User: Which surface does this nanobody cover on its target, an HPr family phosphocarrier protein from an Oscillospiraceae bacterium?

Target: MKEFNIAIRSFQEVQEFVSVATVQPFQVMVGNDVQLVNAKSFIGMVSLDYSRPLRVLCDCDGDGFQNFRHQASRFLA

Starting nanobody: QVQLQESGGGLVQPGGSLRLSCAASGDISIINLYGWYRQAPGHQRELVAVKISEYLSKYTESVKGRFTISRDNARKMVYLQMNSLKPEDTAVYYCNALREYTLGGRVRYINYWGQGTQVTVSS

Modelled complex:
């Protein structure tokens, strides 16, 4: 599992992050201290508590990871 | 299919209140989430509020404490109570219904939209 930290600051950022995650060819999960959701699920993502630190978990290789993290660069914490 | 019809928009002075209604009809048993979006002239449509469950709702920051989304399942209605209205709240408000499901391991979405109802806040 490869991972990186993000911050989500608005509903618009939720919608944008989900759109980036949904096009990835691998599984993407997002979690905080108490929740873990599918990053490709809008309902899952909008349910998260954004006041807590968020961690993105990717089931991918190094090339897939670098590519996804680049595409998600505006959310990096 | 799902059909949504908004009502309750209008002209109101700053500080005033409006209650928007959304009547849902058709095969609504498949709907996972209801929400309200708005679009001001020259702006993109933005999410305002979502009803995630009976006990969980979320709001965009600019309307927190002023707007309340609610749902009456028996009457198939979704509401947006808007209090302490500001000129910045002027927009067309859209009711939204989302069907989200998994097919072949992939998450899929269908969004249903109403026609919109105009809210104008001016002195």
């Amino acid at each position: 599992m490869k991972e990186f930290n993000i911050a989500i600051r608005s509903f618009q950022e939720v919608q944008e992050f989900v759109s980036v995650a949904t096009v990835q060819p691998f599984q993407v999960m997002v979690g905080n201290d108490v929740q873990l959701v599918n990053a490709k699920s809008f309902i899952g993502m909008v349910s998260l508590d954004y006041s807590r630190p968020l961690r993105v978990l990717c089931d991918c290789d190094g090339d897939g990871f670098q590519n996804f993290r680049h595409q998600a660069s505006r959310f990096l914490a | 299919q799902v059909q949504l019809q908004e009502s309750g928009g209008g002209l109101v002075q700053p500080g005033g209140s409006l209650r928007l209604s959304c009547a849902a009809s058709g095969d609504i048993s498949i709907i996972n989430l209801y929400g309200w979006y708005r679009q001001a002239p020259g702006h993109q449509r933005e999410l305002v509020a979502v009803k995630i469950s009976e006990y969980l709702s979320k709001y965009t920051e600019s309307v927190k404490g002023r707007f309340t989304i609610s749902r009456d399942n028996a009457r198939k209605m979704v509401y947006l109570q808007m209090n302490s209205l500001k000129p910045e709240d002027t927009a067309v408000y859209y009711c939204n219904a989302l069907r989200e499901y998994t097919l072949g391991g992939r998450v899929r979405y269908i969004n249903y939209w109403g026609q919109g109802t105009q809210v104008t806040v001016s002195s």

Expert: It covers a largely hydrophobic helical patch, target F11, F42, I43, V46 and S47, bordered by loop residues K40, S41 and L48. Both chains are numbered sequentially, without antibody numbering. All structures and binding outcomes here are computer predictions, not measurements.

User: Binder N32 in CDR1 and L98 in CDR3 both rest against target I43. What do N32R and L98V do?

Expert: Predicted binding is reduced, and no reliable pose emerges to explain why. The starting sequence remains the working design.

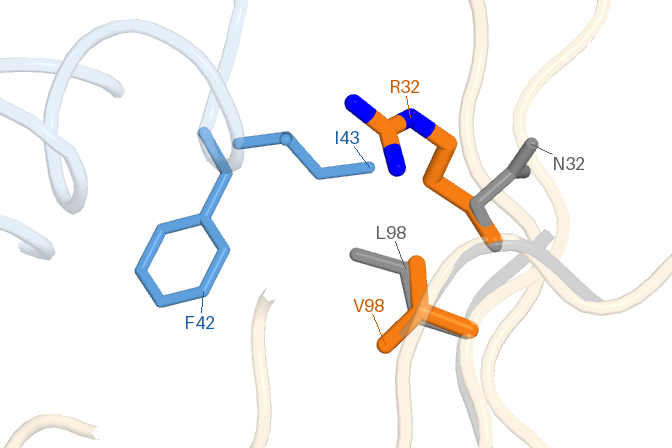
N32R and L98V overlaid on the starting pose near target F42 and I43, with old side chains gray, new ones orange and target residues blue. Here and below, any dashes link polar atoms that lie close in one sampled model; the text counts only contacts that most of the models share.

User: And V50I with Y109H? V50 in CDR2 grazes target F11 and V46; Y109 in CDR3 lies against F42 and hydrogen-bonds to the K40 and F42 backbone.

Expert: The pair is predicted to be neutral and is not kept. I50 packs against target V46, while H109 retains only the K40 bond, so gains and losses may cancel.

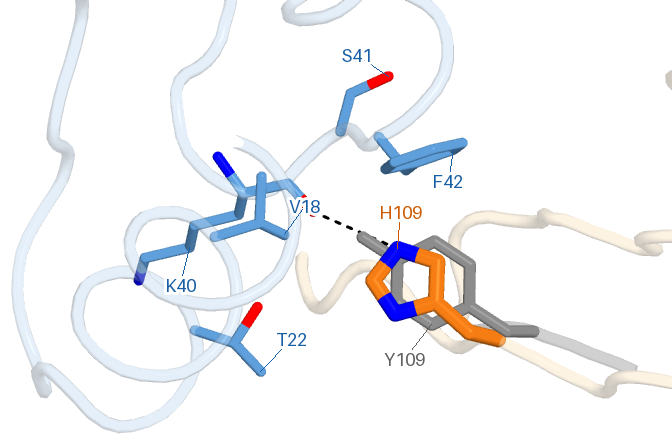
Y109H with target K40, S41 and F42.

User: What about L98V with Y109R, at those contacts with target I43, K40 and F42?

Expert: Predicted affinity increases greatly, and this becomes the working design. V98 only brushes target I43, while R109 keeps the K40 backbone bond and F42 packing. Binder Y37 gains a hydrogen bond to target Q15, and binder V50 settles against F11. Smaller valine and flexible arginine may let the surfaces fit better, though neither edit is isolated.

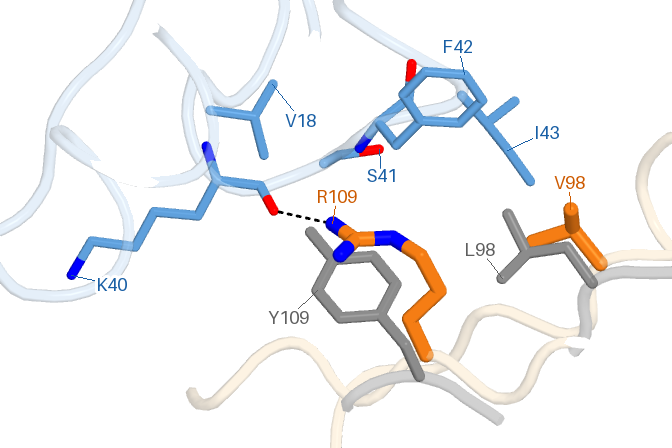
L98V and Y109R with target K40, F42 and I43.

User: Binder L33 packs against target I43, which V98 brushes. How do L33F and V98L fare?

Expert: They strongly underperform in silico, with no dependable pose. Two larger side chains may crowd target I43.

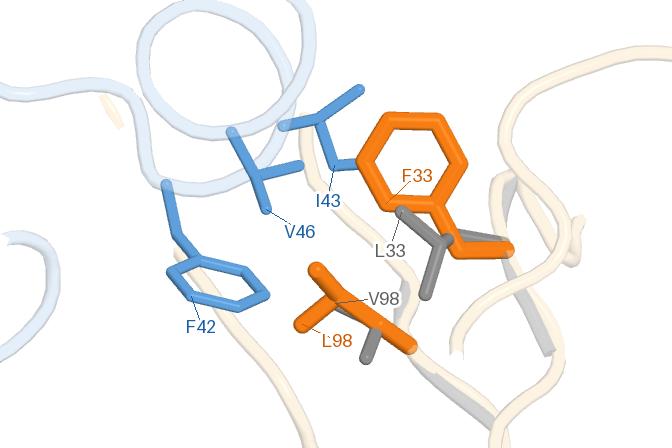
L33F and V98L overlaid on the working pose near target F42, I43 and V46.

User: What about N32D and I52T? N32 touches target I43, and I52 in CDR2 covers V46 and S47.

Expert: This variant is predicted to be deleterious. D32 still meets target I43, but T52 makes no lasting contact. Smaller, polar threonine probably covers V46 less well.

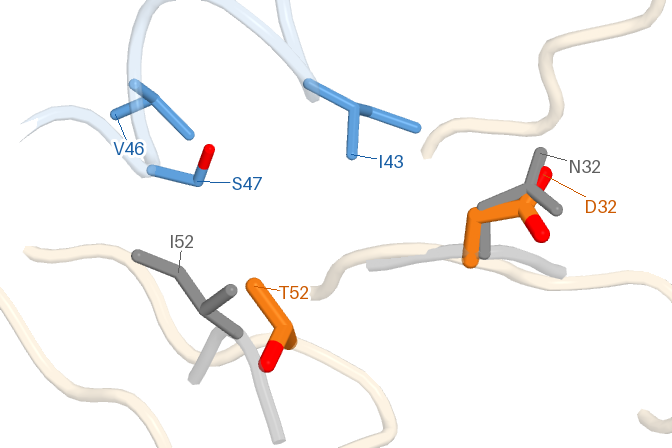
N32D and I52T with target I43, V46 and S47.

User: Suppose N32V, beside target I43, comes with K58Y? K58 in CDR2 contacts target F11, V46 and S47 and hydrogen-bonds to the backbone of V46, S47 and L48.

Expert: Predicted binding is sharply reduced. The nanobody docks differently: V32 loses contact, and Y58 meets target L36, R55, L57 and the target's N32 backbone. Tyrosine probably cannot replace a lysine amine that serves several backbone carbonyls at once.

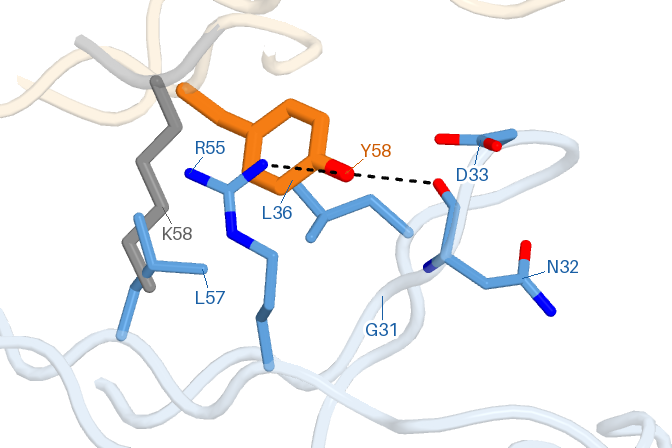
K58Y near target N32, L36, R55 and L57, with the old binder overlaid on the new pose.

User: And L33M with V107A? L33 meets target I43, and V107 in CDR3 leans on K40.

Expert: Predicted affinity decreases. M33 spreads across target F42, I43 and V46, and A107 still touches K40. However, binder Y37 and R109 lose their hydrogen bonds and V50 leaves target F11, suggesting that local gains disturb the wider fit.

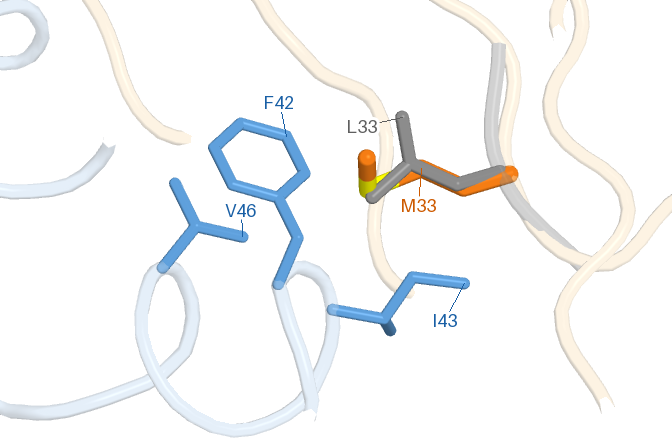
L33M with target F42, I43 and V46.

User: Binder L56 in CDR2 skims target S47. E100 in CDR3 contacts S41 and I43, hydrogen-bonding to S41 and the F42 backbone. What do L56I and E100Q do?

Expert: They are predicted to destabilize the complex severely, leaving no trustworthy pose. Target F42 and I43 begin a helix, where exposed backbone NH groups suit a carboxylate; neutral glutamine may be a poorer partner.

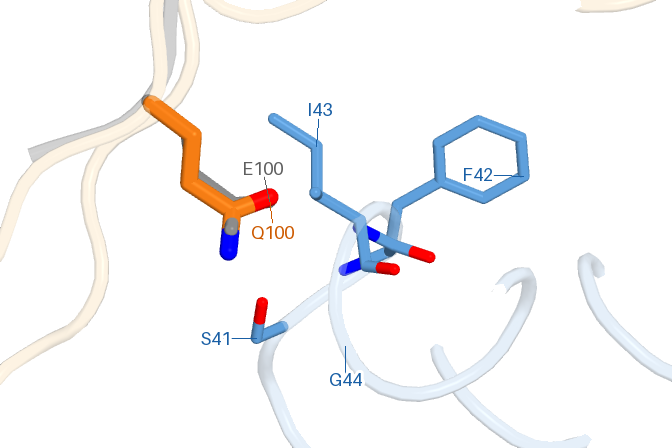
E100Q overlaid on the working pose near target S41, F42 and I43.

User: How about K58R and E100T, where the old residues bond to the target backbone around S47 and F42, respectively?

Expert: Predicted affinity falls steeply, and the pose is uncertain. Arginine keeps the charge but changes its geometry, while threonine lacks glutamate's reach and charge. Either could be responsible.

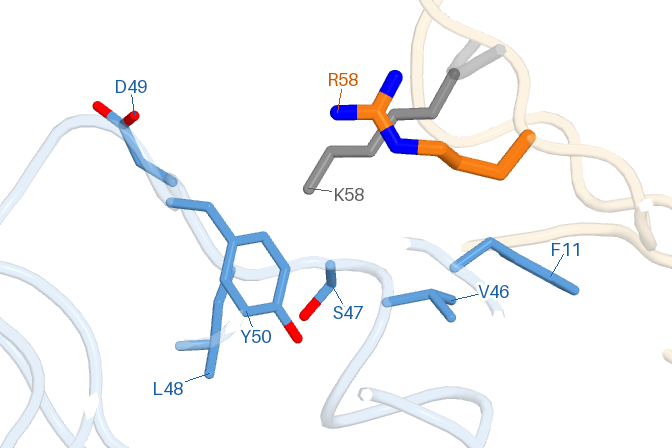
K58R with target F11, V46, S47 and L48.

User: And V98A with E100D? V98 brushes target I43, and E100 bonds to S41 and F42.

Expert: The variant underperforms badly in silico, without a credible pose. Aspartate keeps the charge but may fall short of the helix, and alanine may leave a gap.

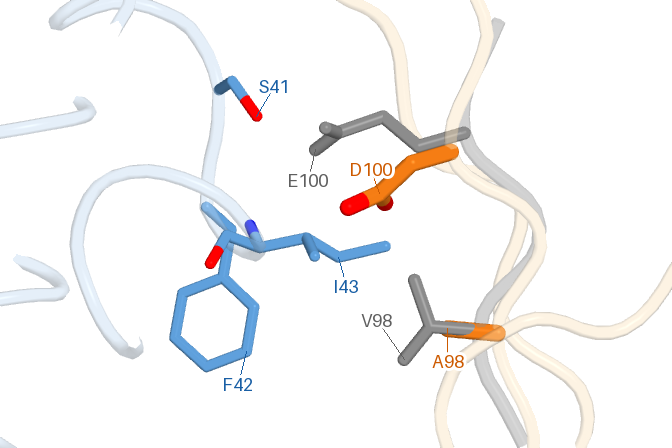
V98A and E100D overlaid on the working pose near target S41, F42 and I43.

User: In CDR3, T102 has no stable target contact and V107 touches target K40. What about T102I and V107I?

Expert: Predicted binding is reduced. I102 stays clear of the target, while I107 touches N38, K40 and S41. The added contacts do not explain the decline.

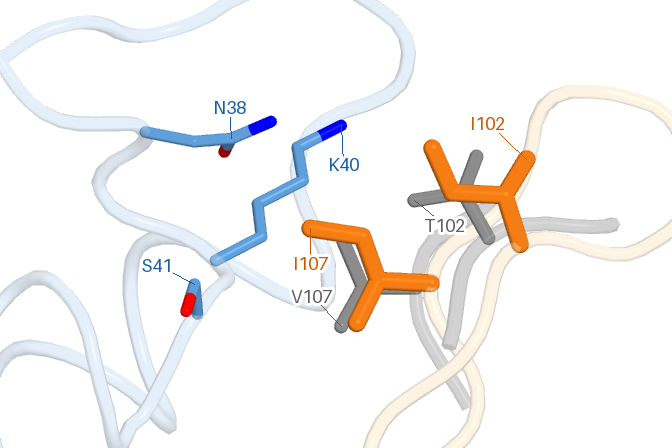
T102I and V107I with target N38, K40 and S41.

User: What happens with V50S and V107W, whose valines rest on target F11 and K40, respectively?

Expert: They are predicted to be strongly deleterious, and no clear pose is found. Serine may give up hydrophobic packing on target F11, and tryptophan may be too bulky beside K40.

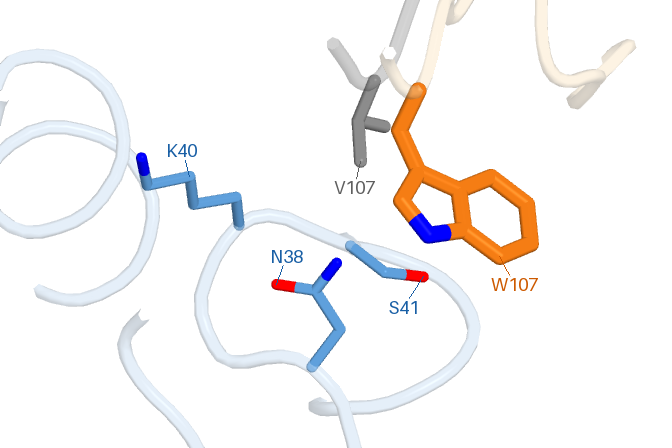
V107W overlaid on the working pose near target N38, K40 and S41.

User: And L33G with E100Y? Both old residues touch target I43, and E100 bonds to S41 and F42.

Expert: Predicted affinity drops markedly, with placement unresolved. Glycine removes a hydrophobic side chain and tyrosine removes the carboxylate, both plausible costs.

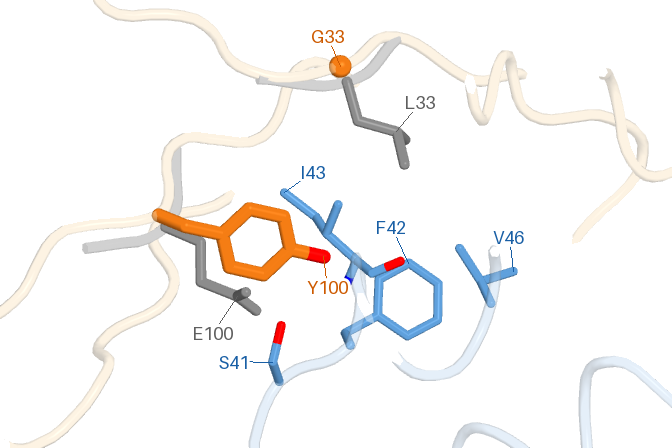
L33G and E100Y overlaid on the working pose near target S41, F42, I43 and V46.

User: N32 contacts target I43, and Y59 in CDR2 grazes F11. How do N32R and Y59K fare?

Expert: The pair is predicted to be beneficial and becomes the working design. R32 and K59 keep much the same contacts, and binder E100 adds a bond to the target I43 backbone. That bond also appears in underperforming variants, so contacts leave the gain unexplained. N32R fares worse in its earlier pairing, so Y59K or the background may matter.

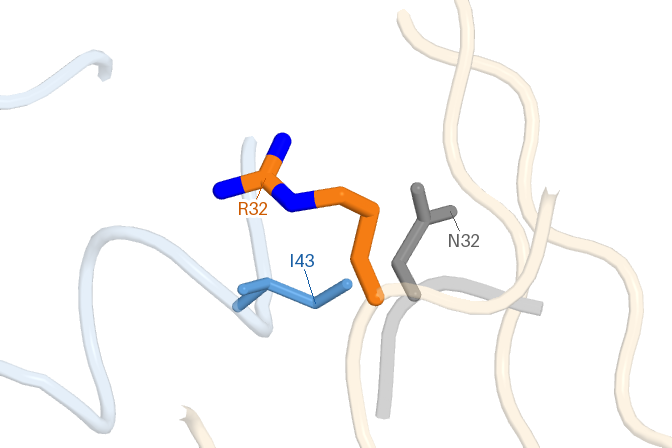
N32R with target I43.

User: What about L33W and E100W? L33 touches target I43; E100 now bonds to S41 and the F42 and I43 backbone.

Expert: Predicted binding is greatly reduced, with no convincing pose. Two large rings probably crowd target I43 while sacrificing the glutamate's hydrogen bonds.

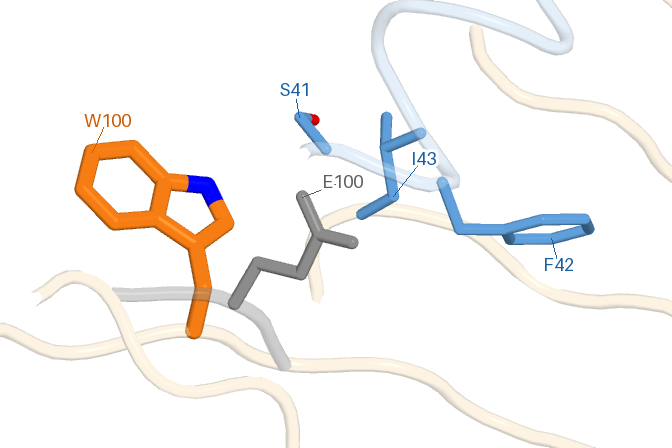
E100W overlaid on the working pose near target S41, F42 and I43.

User: And E100A, at that same helix start, with R106K, where the CDR3 arginine has no persistent target contact?

Expert: These are predicted to destabilize the complex substantially, and docking is unreliable. E100A is the likelier cause, since alanine's side chain cannot hydrogen-bond.

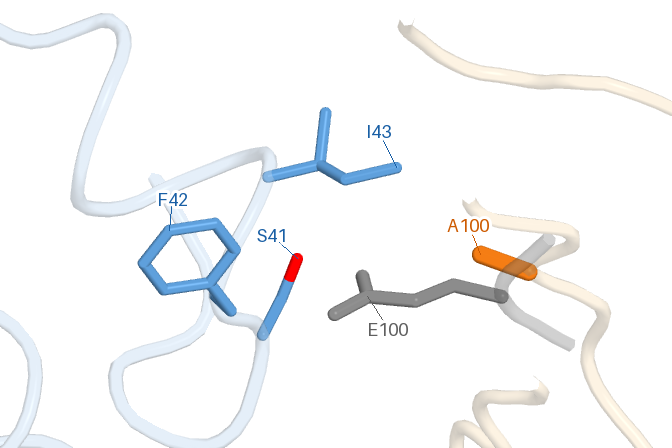
E100A overlaid on the working pose near target S41, F42 and I43.

User: How does L33D do with E100Y, again replacing contacts with target I43 and bonds around S41?

Expert: It underperforms by a wide margin in silico and yields no settled pose. Aspartate would put charge against hydrophobic target I43, and tyrosine probably cannot reproduce glutamate's bonds.

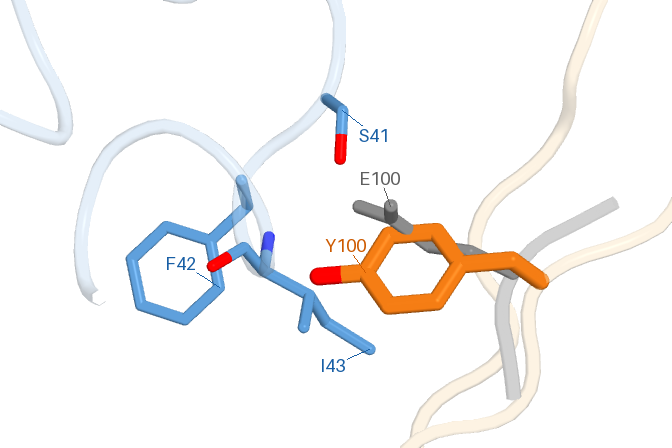
E100Y overlaid on the working pose near target S41, F42 and I43.

User: Which design comes out best overall?

Expert: The one carrying N32R, Y59K, L98V and Y109R. Its predicted binding is much improved over the start, with moderate confidence in the interface.

Its sequence is: QVQLQESGGGLVQPGGSLRLSCAASGDISIIRLYGWYRQAPGHQRELVAVKISEYLSKKTESVKGRFTISRDNARKMVYLQMNSLKPEDTAVYYCNAVREYTLGGRVRRINYWGQGTQVTVSS

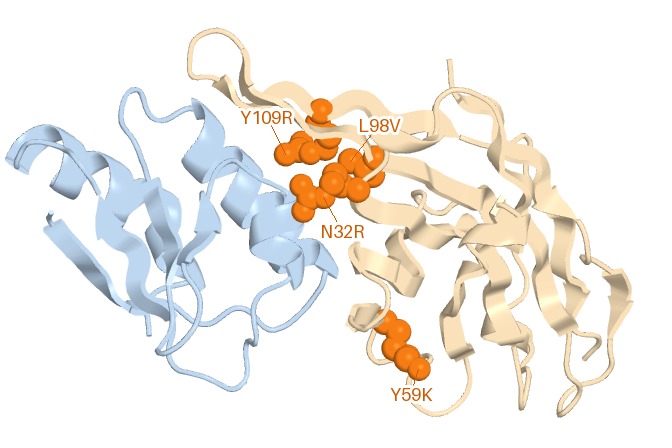
The final complex, with the target pale blue, the binder pale orange and side chains differing from the start as orange spheres.

User: What does this target want from a binder?

Expert: The predictions favor hydrophobic packing held between polar anchors. Binder E100 offers a long acidic side chain to target S41 and the F42 and I43 backbone, while binder K58 offers an amine to the V46 and L48 backbone. Every variant replacing either fares far worse, although each carries a second edit.

Between them, moderately sized aliphatic residues are favored: binder L33 and V98 at target I43, I52 at V46, and L47 and V50 at F11. Binder V107 and R109 suit the edge formed by target K40 and F42, with R109 supported alongside V98, and R32 alongside K59.

The predictions argue against bulky aromatics at binder 33 and 107, small or polar replacements at 33, 50 and 52, and even conservative changes to the anchors. Extra contacts alone do not ensure better predicted binding.